Researcher: The target is a bacterial SCP orthologue domain-containing protein from Streptosporangiales.

Target sequence: MASLSPAARRRLAALRSALDEQLAALGEPPYAGPGHPAAALTACVQALLRAQRRGLAPHRPGVKAAVRATLAELASRYPGQAVEVRVPPYGAVQCFPGPRHTRGTPPNVVETDPLTWLALVTGDLTWADAVSSHRVSASGARADLSPALPLWSPPHEAPLHGTGTGDSR

Starting binder sequence: GKMTIPKYSNYPYSTLKAFEKEYGIRIHPEGDYLVVYYDPDTFTEEKKEEFLDDFEFFFKYHQ

In silico complex, binder last:
């Protein structure tokens, strides 16, 4: 595993601190899982969403760190400038191949709030449900994130494949 | 309190509102500047620095 840059180490430390603050607010022990960035980020997002589900205010520095990290992952995995994804006030990225919006044509923009974005990342909320419930604003013919969401696979557990013995992928 | 920051581009209204909510401030575009109104008792020097850093960060990657 490659060593982290100094900036990446500072971001990881901030993420770990925010994760432990959120866990404390949930009445849970400090994070004892793997120390690498992907595991810490996953745990942080899950703790933030758990806090939201319990009616607690999610830890603001944690939400900021998680939104920025997951937007960066989207842009890295689906590079391009065809669609702008905004999660104000924390960040925005461009993604997907295609022409960049540079003229008077309508832009392809997805905008949502931070906790909705994190729920889309994990799959706790589907893209279709987010659009139909107006939790996401999607404008422009190509403003559809469904090919990229959920950004994360579920943990490796026995998957639920509907009822019965069928397995359709 | 009041301060101004240079307006480098058009800022979406919803984005400005999200910054207002996050920091407890008001932001008014006025010509070539954004005018920011704040309560000095809640908008400390530390929060001002955080706001300016986050504002620059948000718009740095998609202008």

Modeller: All structures and binding outcomes discussed here are computed predictions, not laboratory measurements.

Researcher: The first variant is F19I/E22L/E50A. In the binder's first helix, F19 rests on target P89, while E22 touches that proline, forms a salt bridge with target R60 and hydrogen-bonds to target Y90. In the second helix, E50 pairs with target R60 and K64. What happens?

Modeller: Binding is predicted to be greatly impaired, and no reliable bound arrangement emerges. Removing two acids beside a basic patch is a plausible cause, but their effects cannot be separated from that of F19I.

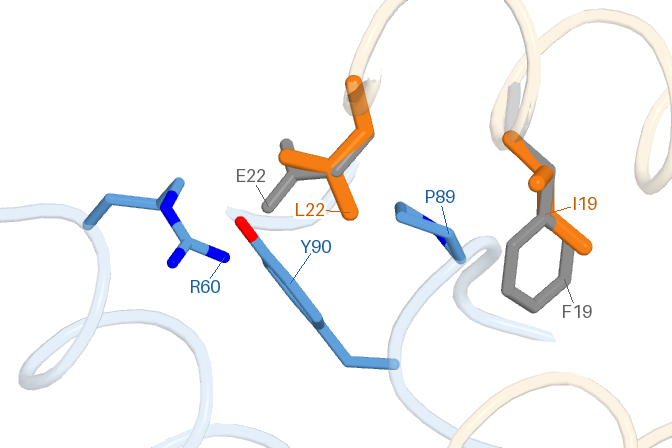
Binder E22L and F19I are overlaid on the starting pose near target R60, P89 and Y90, with old side chains gray, new ones orange and target residues blue. Only one of the repeated predictions is pictured each time, with dashes for its possible hydrogen bonds; a bond that most other predictions lack is treated as absent in the text.

Researcher: What about F19I/D54R/Y61L? Binder F19 contacts target P89. In the second helix, D54 forms salt bridges with target K64 and R68, and Y61 grazes target A92.

Modeller: This too is predicted to impair binding severely, leaving the binder's placement uncertain. Arginine would put a positive charge beside two others, so repulsion is a reasonable suspect, though all three substitutions may contribute.

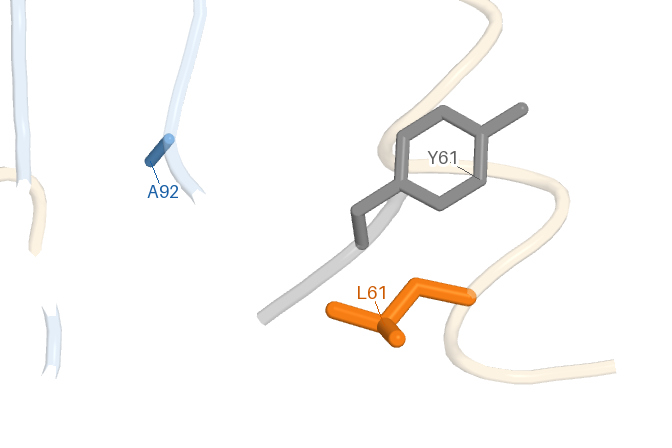
Binder Y61L is superimposed on the starting pose beside target A92.

Researcher: Binder S14, in the first helix, hydrogen-bonds to target E111. How does S14N fare?

Modeller: Predicted binding is essentially unchanged, so the starting design remains the current lead. Asparagine only brushes target E111, which suggests that this hydrogen bond adds little.

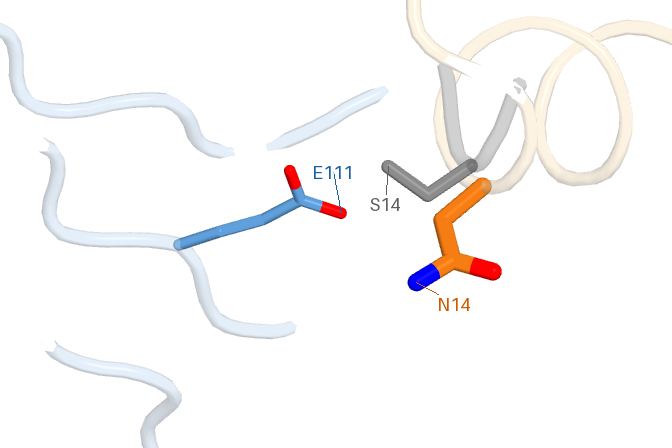
Binder S14N is shown with target E111.

Researcher: Next is E22V/F57K/F58Q. Binder E22 engages target R60, P89 and Y90. In the second helix, F57 lies against target R68, and F58 covers the target's loop and strand from P88 through A92.

Modeller: The variant is predicted to impair binding. Valine keeps only target P89, and lysine brings a like charge close to target R68. Glutamine hydrogen-bonds to the target backbone at Y90 and G91 but covers less of that stretch. The new bonds apparently cannot offset poorer charge matching and packing.

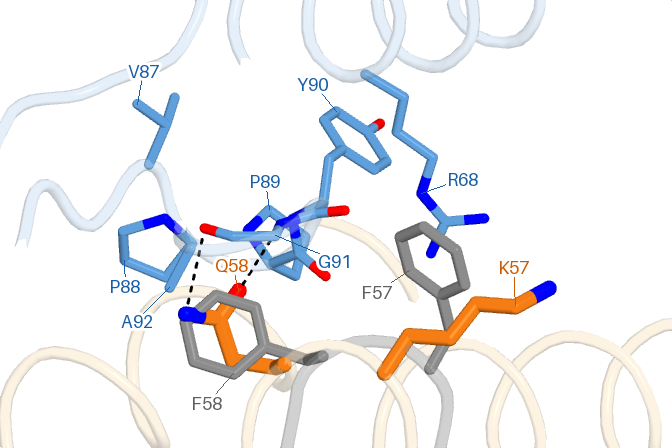
Binder F58Q and F57K appear with target R68 and V87 through A92.

Researcher: Near the end of the second helix, binder H62 hydrogen-bonds to target E84 and sits against it and target A92. What does H62L do?

Modeller: It is predicted to improve binding, and becomes the current lead. Leucine loses the hydrogen bond and hardly reaches target E84, so the contacts do not explain the gain. Its stronger preference for helices might help.

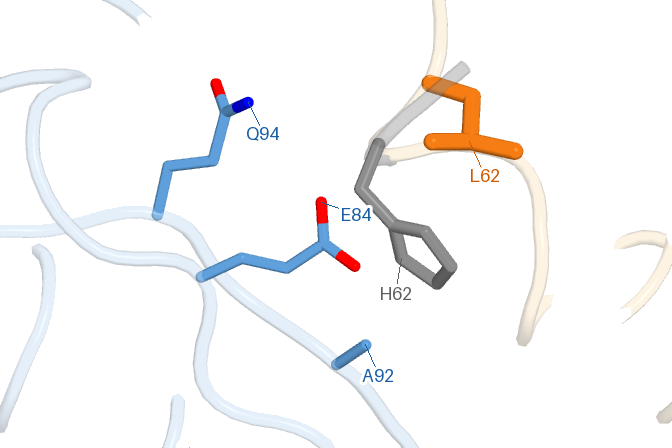
Binder H62L is shown near target E84, A92 and Q94.

Researcher: With L62 in place, what about E22V alone? The binder's glutamate has its salt bridge and a backbone hydrogen bond to target R60, plus its contacts with target P89 and Y90.

Modeller: Predicted binding is sharply impaired. Valine retains the backbone bond and touches target R60 and P89, but loses the salt bridge and the hydrogen bond to target Y90. Binder Y23 also replaces A18 against target P89. The carboxylate probably supplies something that packing cannot.

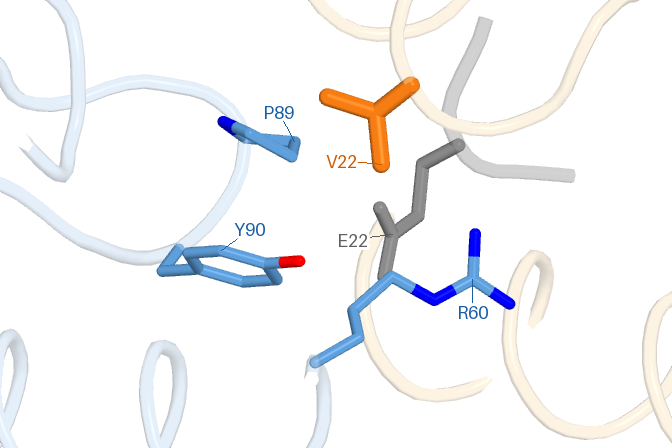
Binder E22V is drawn with target R60, P89 and Y90.

Researcher: Consider F19M/E22D/L62D. Binder F19 meets target P89, E22 holds target R60, P89 and Y90, and L62 skims target E84.

Modeller: The combination is predicted to impair binding heavily, with no dependable pose to inspect. Aspartate at binder position 22 keeps the charge but may lack the reach, while at 62 it could repel target E84. Losing the aromatic ring may matter too.

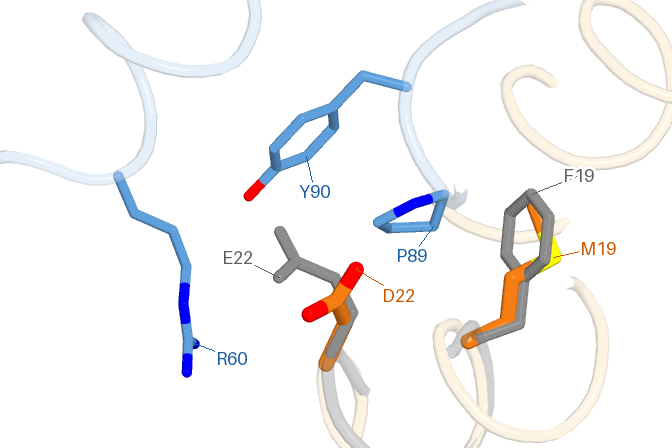
Binder E22D and F19M are laid onto the current lead's pose near target R60, P89 and Y90.

Researcher: And T15I/F58M/Y61A? Binder T15, in the first helix, touches target P88, and F58 covers target P88, P89, G91 and A92. In the current lead, binder Y61 contacts target E84, A92 and Q94, hydrogen-bonding to the glutamate.

Modeller: Together they are predicted to improve binding, and all three are carried forward. Isoleucine stays on target P88, and methionine contacts target P88 and G91. Alanine sits on target A92 with a backbone hydrogen bond to target Q94, while binder L62 gains target R86. Less bulk may let the second helix settle closer, though no single substitution can be credited.

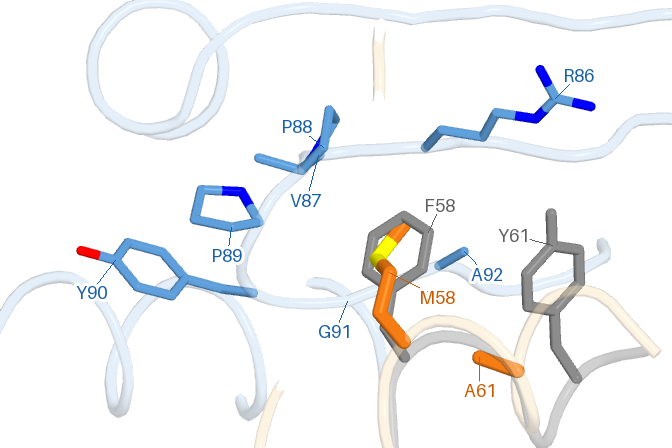
Binder F58M and Y61A are shown along target R86 through A92.

Researcher: From there comes Y23E/F57Y/M58Y. Binder Y23, in the first helix, grazes target R60, F57 leans on target R68, and M58 meets target P88 and G91.

Modeller: Binding is predicted to be strongly impaired. Binder E23 and Y57 keep their predecessors' contacts, and Y58 adds target P89 and A92. However, binder A61 loses its bond to target Q94, and L62 leaves target R86. The larger ring at 58 may displace the helix end, outweighing the relief of binder K47 moving away from the like charge of target R60.

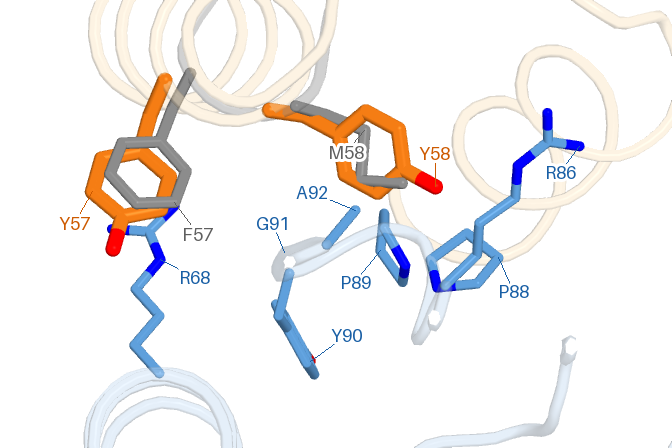
Binder M58Y and F57Y appear beside target R68, R86 and P88 through A92.

Researcher: What does F19V do by itself, where the binder's ring rests on target P89?

Modeller: It is predicted to impair binding greatly. Valine scarcely reaches the proline, and the links from binder A61 to target Q94 and binder L62 to target R86 disappear. Aromatic rings stack well on proline, and this one may help position the whole binder.

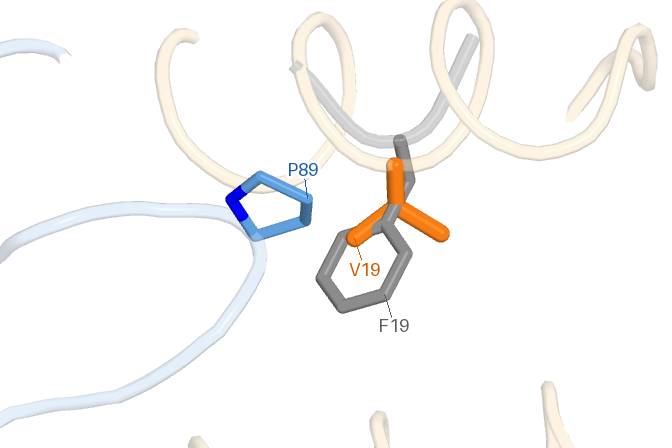
Binder F19V is shown with target P89.

Researcher: Binder I15 lies against the neighbouring proline, target P88. How about I15V?

Modeller: Predicted binding stays about level, and the current lead keeps isoleucine. Valine still contacts target P88, so the extra carbon seems dispensable.

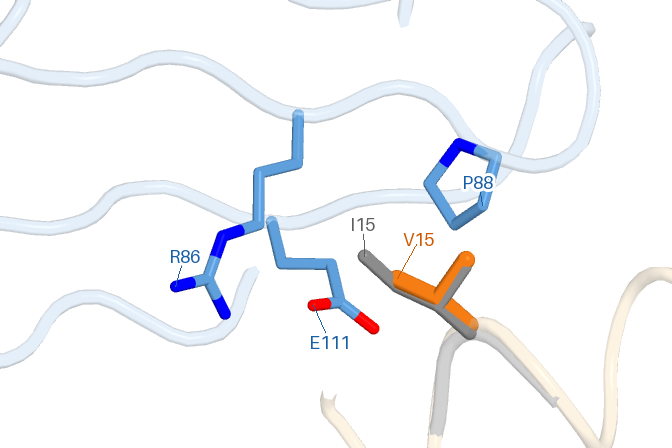
Binder I15V is drawn among target R86, P88 and E111.

Researcher: Binder A61 touches target A92 and makes the backbone bond to target Q94. What follows from A61W?

Modeller: The substitution is predicted to impair binding. Tryptophan contacts target A92 and hydrogen-bonds to its backbone, but the bond to target Q94 is gone. A bulky ring may obstruct that close approach, which the original tyrosine also lacks.

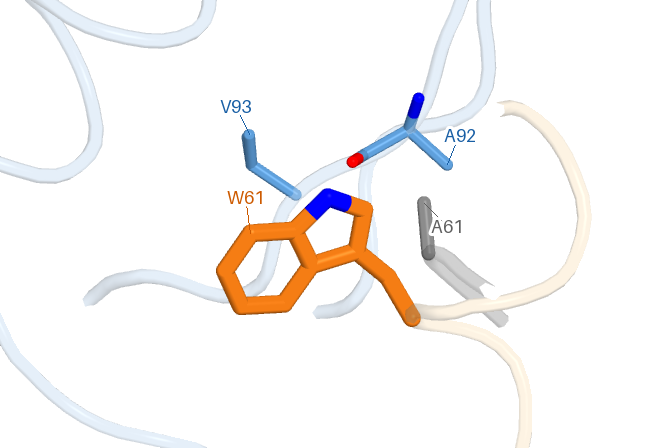
Binder A61W appears next to target A92 and V93.

Researcher: Now Y8D/N10L/F57Y. Binder Y8 and N10 sit in a loop with no lasting target contact, and F57 lies on target R68.

Modeller: This variant is predicted to improve binding and becomes the current lead. Tyrosine keeps target R68 and adds target G91, while the loop residues still make no regular contact. The broader packing may help, but an indirect effect of the loop is also possible, since F57Y is never made alone.

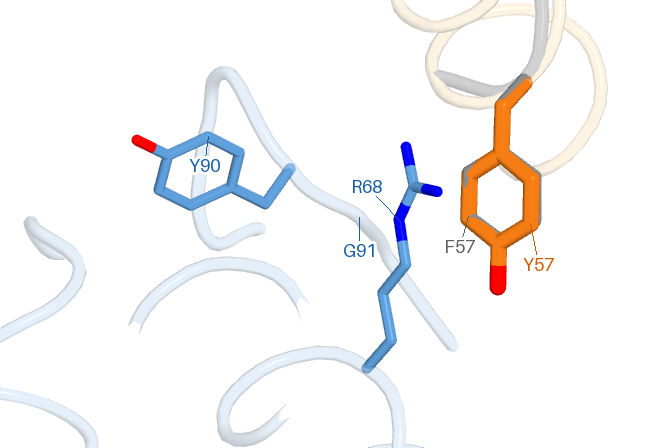
Binder F57Y is shown with target R68, Y90 and G91.

Researcher: What of P12T/K47L/Y57S? Binder P12, in the loop, brushes target R86. Binder K47, in the second helix, has no persistent partner, and Y57 spans target R68 and G91.

Modeller: The prediction is impaired binding. Threonine and leucine change little at the interface, but serine loses both of tyrosine's contacts, making the missing ring the most visible explanation.

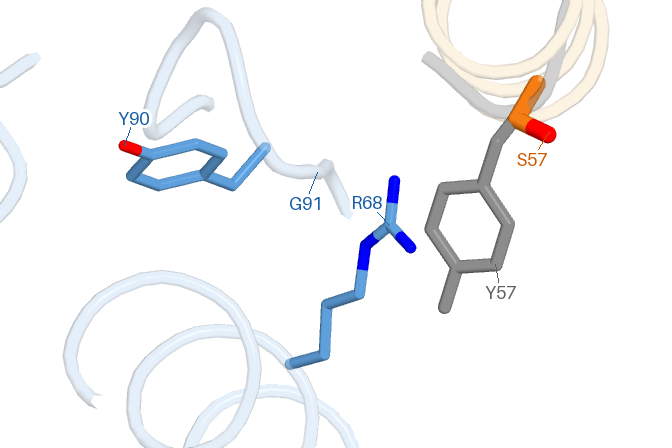
Binder Y57S is drawn near target R68, Y90 and G91.

Researcher: And P12K/S14N/Y57T? These replace the binder's light touch on target R86, its hydrogen bond to target E111 and its ring against target R68 and G91.

Modeller: They are also predicted to impair binding. Lysine sits near the positive charge of target R86, while asparagine and threonine only skim target E111 and R68, respectively. Since S14N alone is neutral in the starting design, the other two are likelier causes.

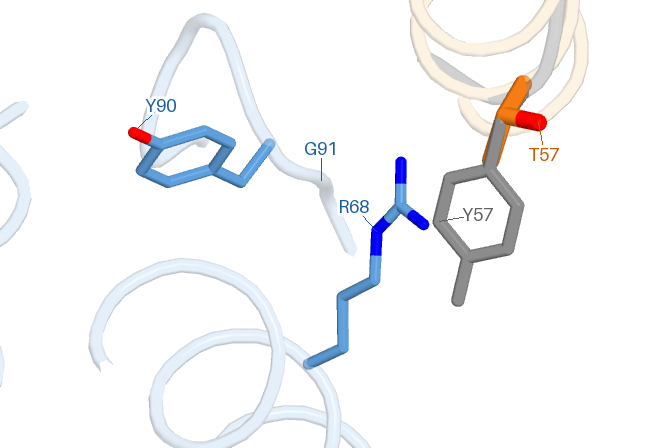
Binder Y57T appears with target R68, Y90 and G91.

Researcher: What about P12Q alone, given that the binder's proline only grazes target R86?

Modeller: Binding is predicted to be impaired. Glutamine touches target R86 just as lightly, and binder Y57 even gains target Y90, so the contacts offer no explanation. Proline's rigidity may shape the loop entering the first helix, and its loss could contribute in the previous two variants as well.

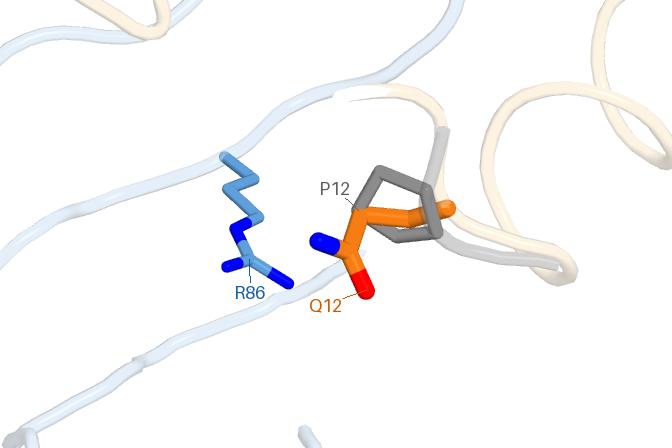
Binder P12Q is shown beside target R86.

Researcher: Take L10W/D54Q/M58K. Binder L10 has no regular target partner, D54 pairs with target K64 and R68, and M58 rests on target P88 and G91.

Modeller: This is predicted to impair binding drastically, and no trustworthy complex results. Glutamine removes the charge behind the salt bridges, and lysine adds a positive charge at a nonpolar contact. Either could plausibly unsettle the interface, and tryptophan's role is unresolved.

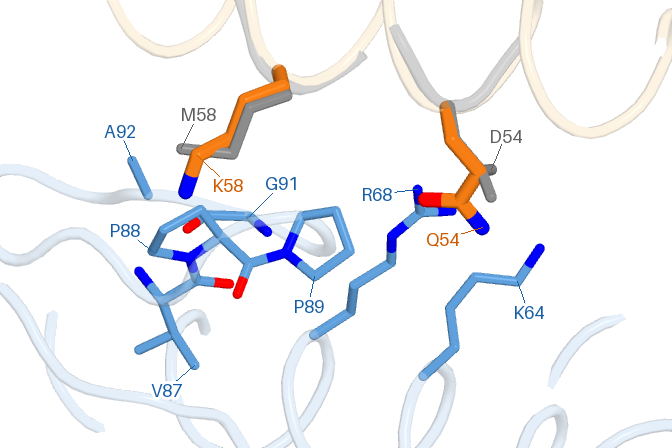
Binder M58K and D54Q are overlaid on the current lead's pose near target K64, R68, P88 and G91.

Researcher: How does Y57I/M58F/A61G fare? Binder Y57 contacts target R68 and G91, M58 target P88 and G91, and A61 target A92 and Q94.

Modeller: It is predicted to impair binding. Isoleucine loses target G91, and glycine keeps the backbone bond to target Q94 but loses target A92. Phenylalanine adds target P89 and A92, and binder I15 gains target R86. Those additions may not repay the loss of tyrosine or glycine's tendency to loosen a helix.

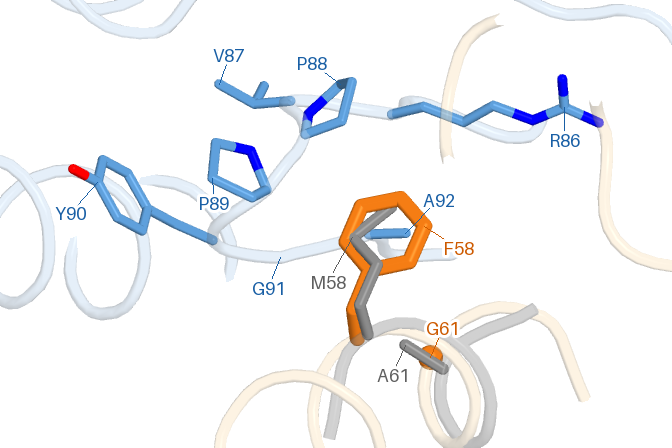
Binder M58F and A61G are drawn along target R86 through A92.

Researcher: Which design is best overall?

Modeller: The one carrying Y8D/N10L/T15I/F57Y/F58M/Y61A/H62L, which together are predicted to improve binding greatly over the start.

Final sequence: GKMTIPKDSLYPYSILKAFEKEYGIRIHPEGDYLVVYYDPDTFTEEKKEEFLDDFEYMFKALQ

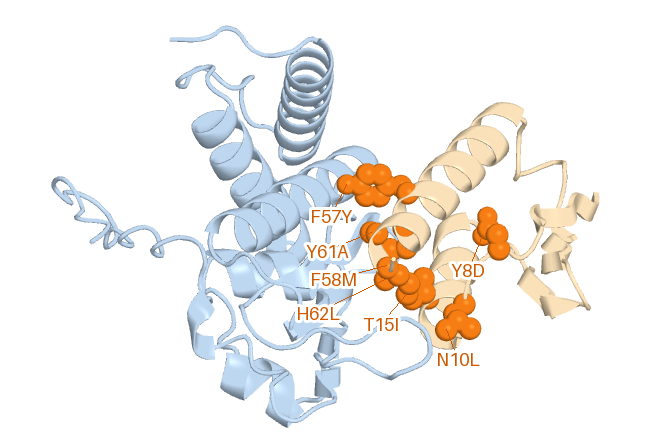
The whole final complex shows the target in pale blue and the binder in pale orange, with side chains that differ from the start as orange spheres.

Researcher: So what does this target want from a binder?

Modeller: The predictions favor acids facing its basic residues and nonpolar packing around its proline loop. The clearest cases are binder E22, engaging target R60 and Y90, and the ring of binder F19 on target P89. Binder E50 facing target K64, and D54 facing target K64 and R68, also look valuable, though that evidence comes from combined substitutions.

On the binder's second helix, the favored set is tyrosine at 57, flexible methionine at 58, small alanine at 61 and leucine at 62, which ends up against target E84 and R86. Elsewhere in the binder, proline is preferred at 12, serine or asparagine serves at 14, and isoleucine or valine at 15.

The predictions argue against removing those acids, placing positive charges near the target's arginines, shrinking the rings at binder positions 19 and 57, or adding bulk at 58 and 61, even where a larger side chain touches more of the target.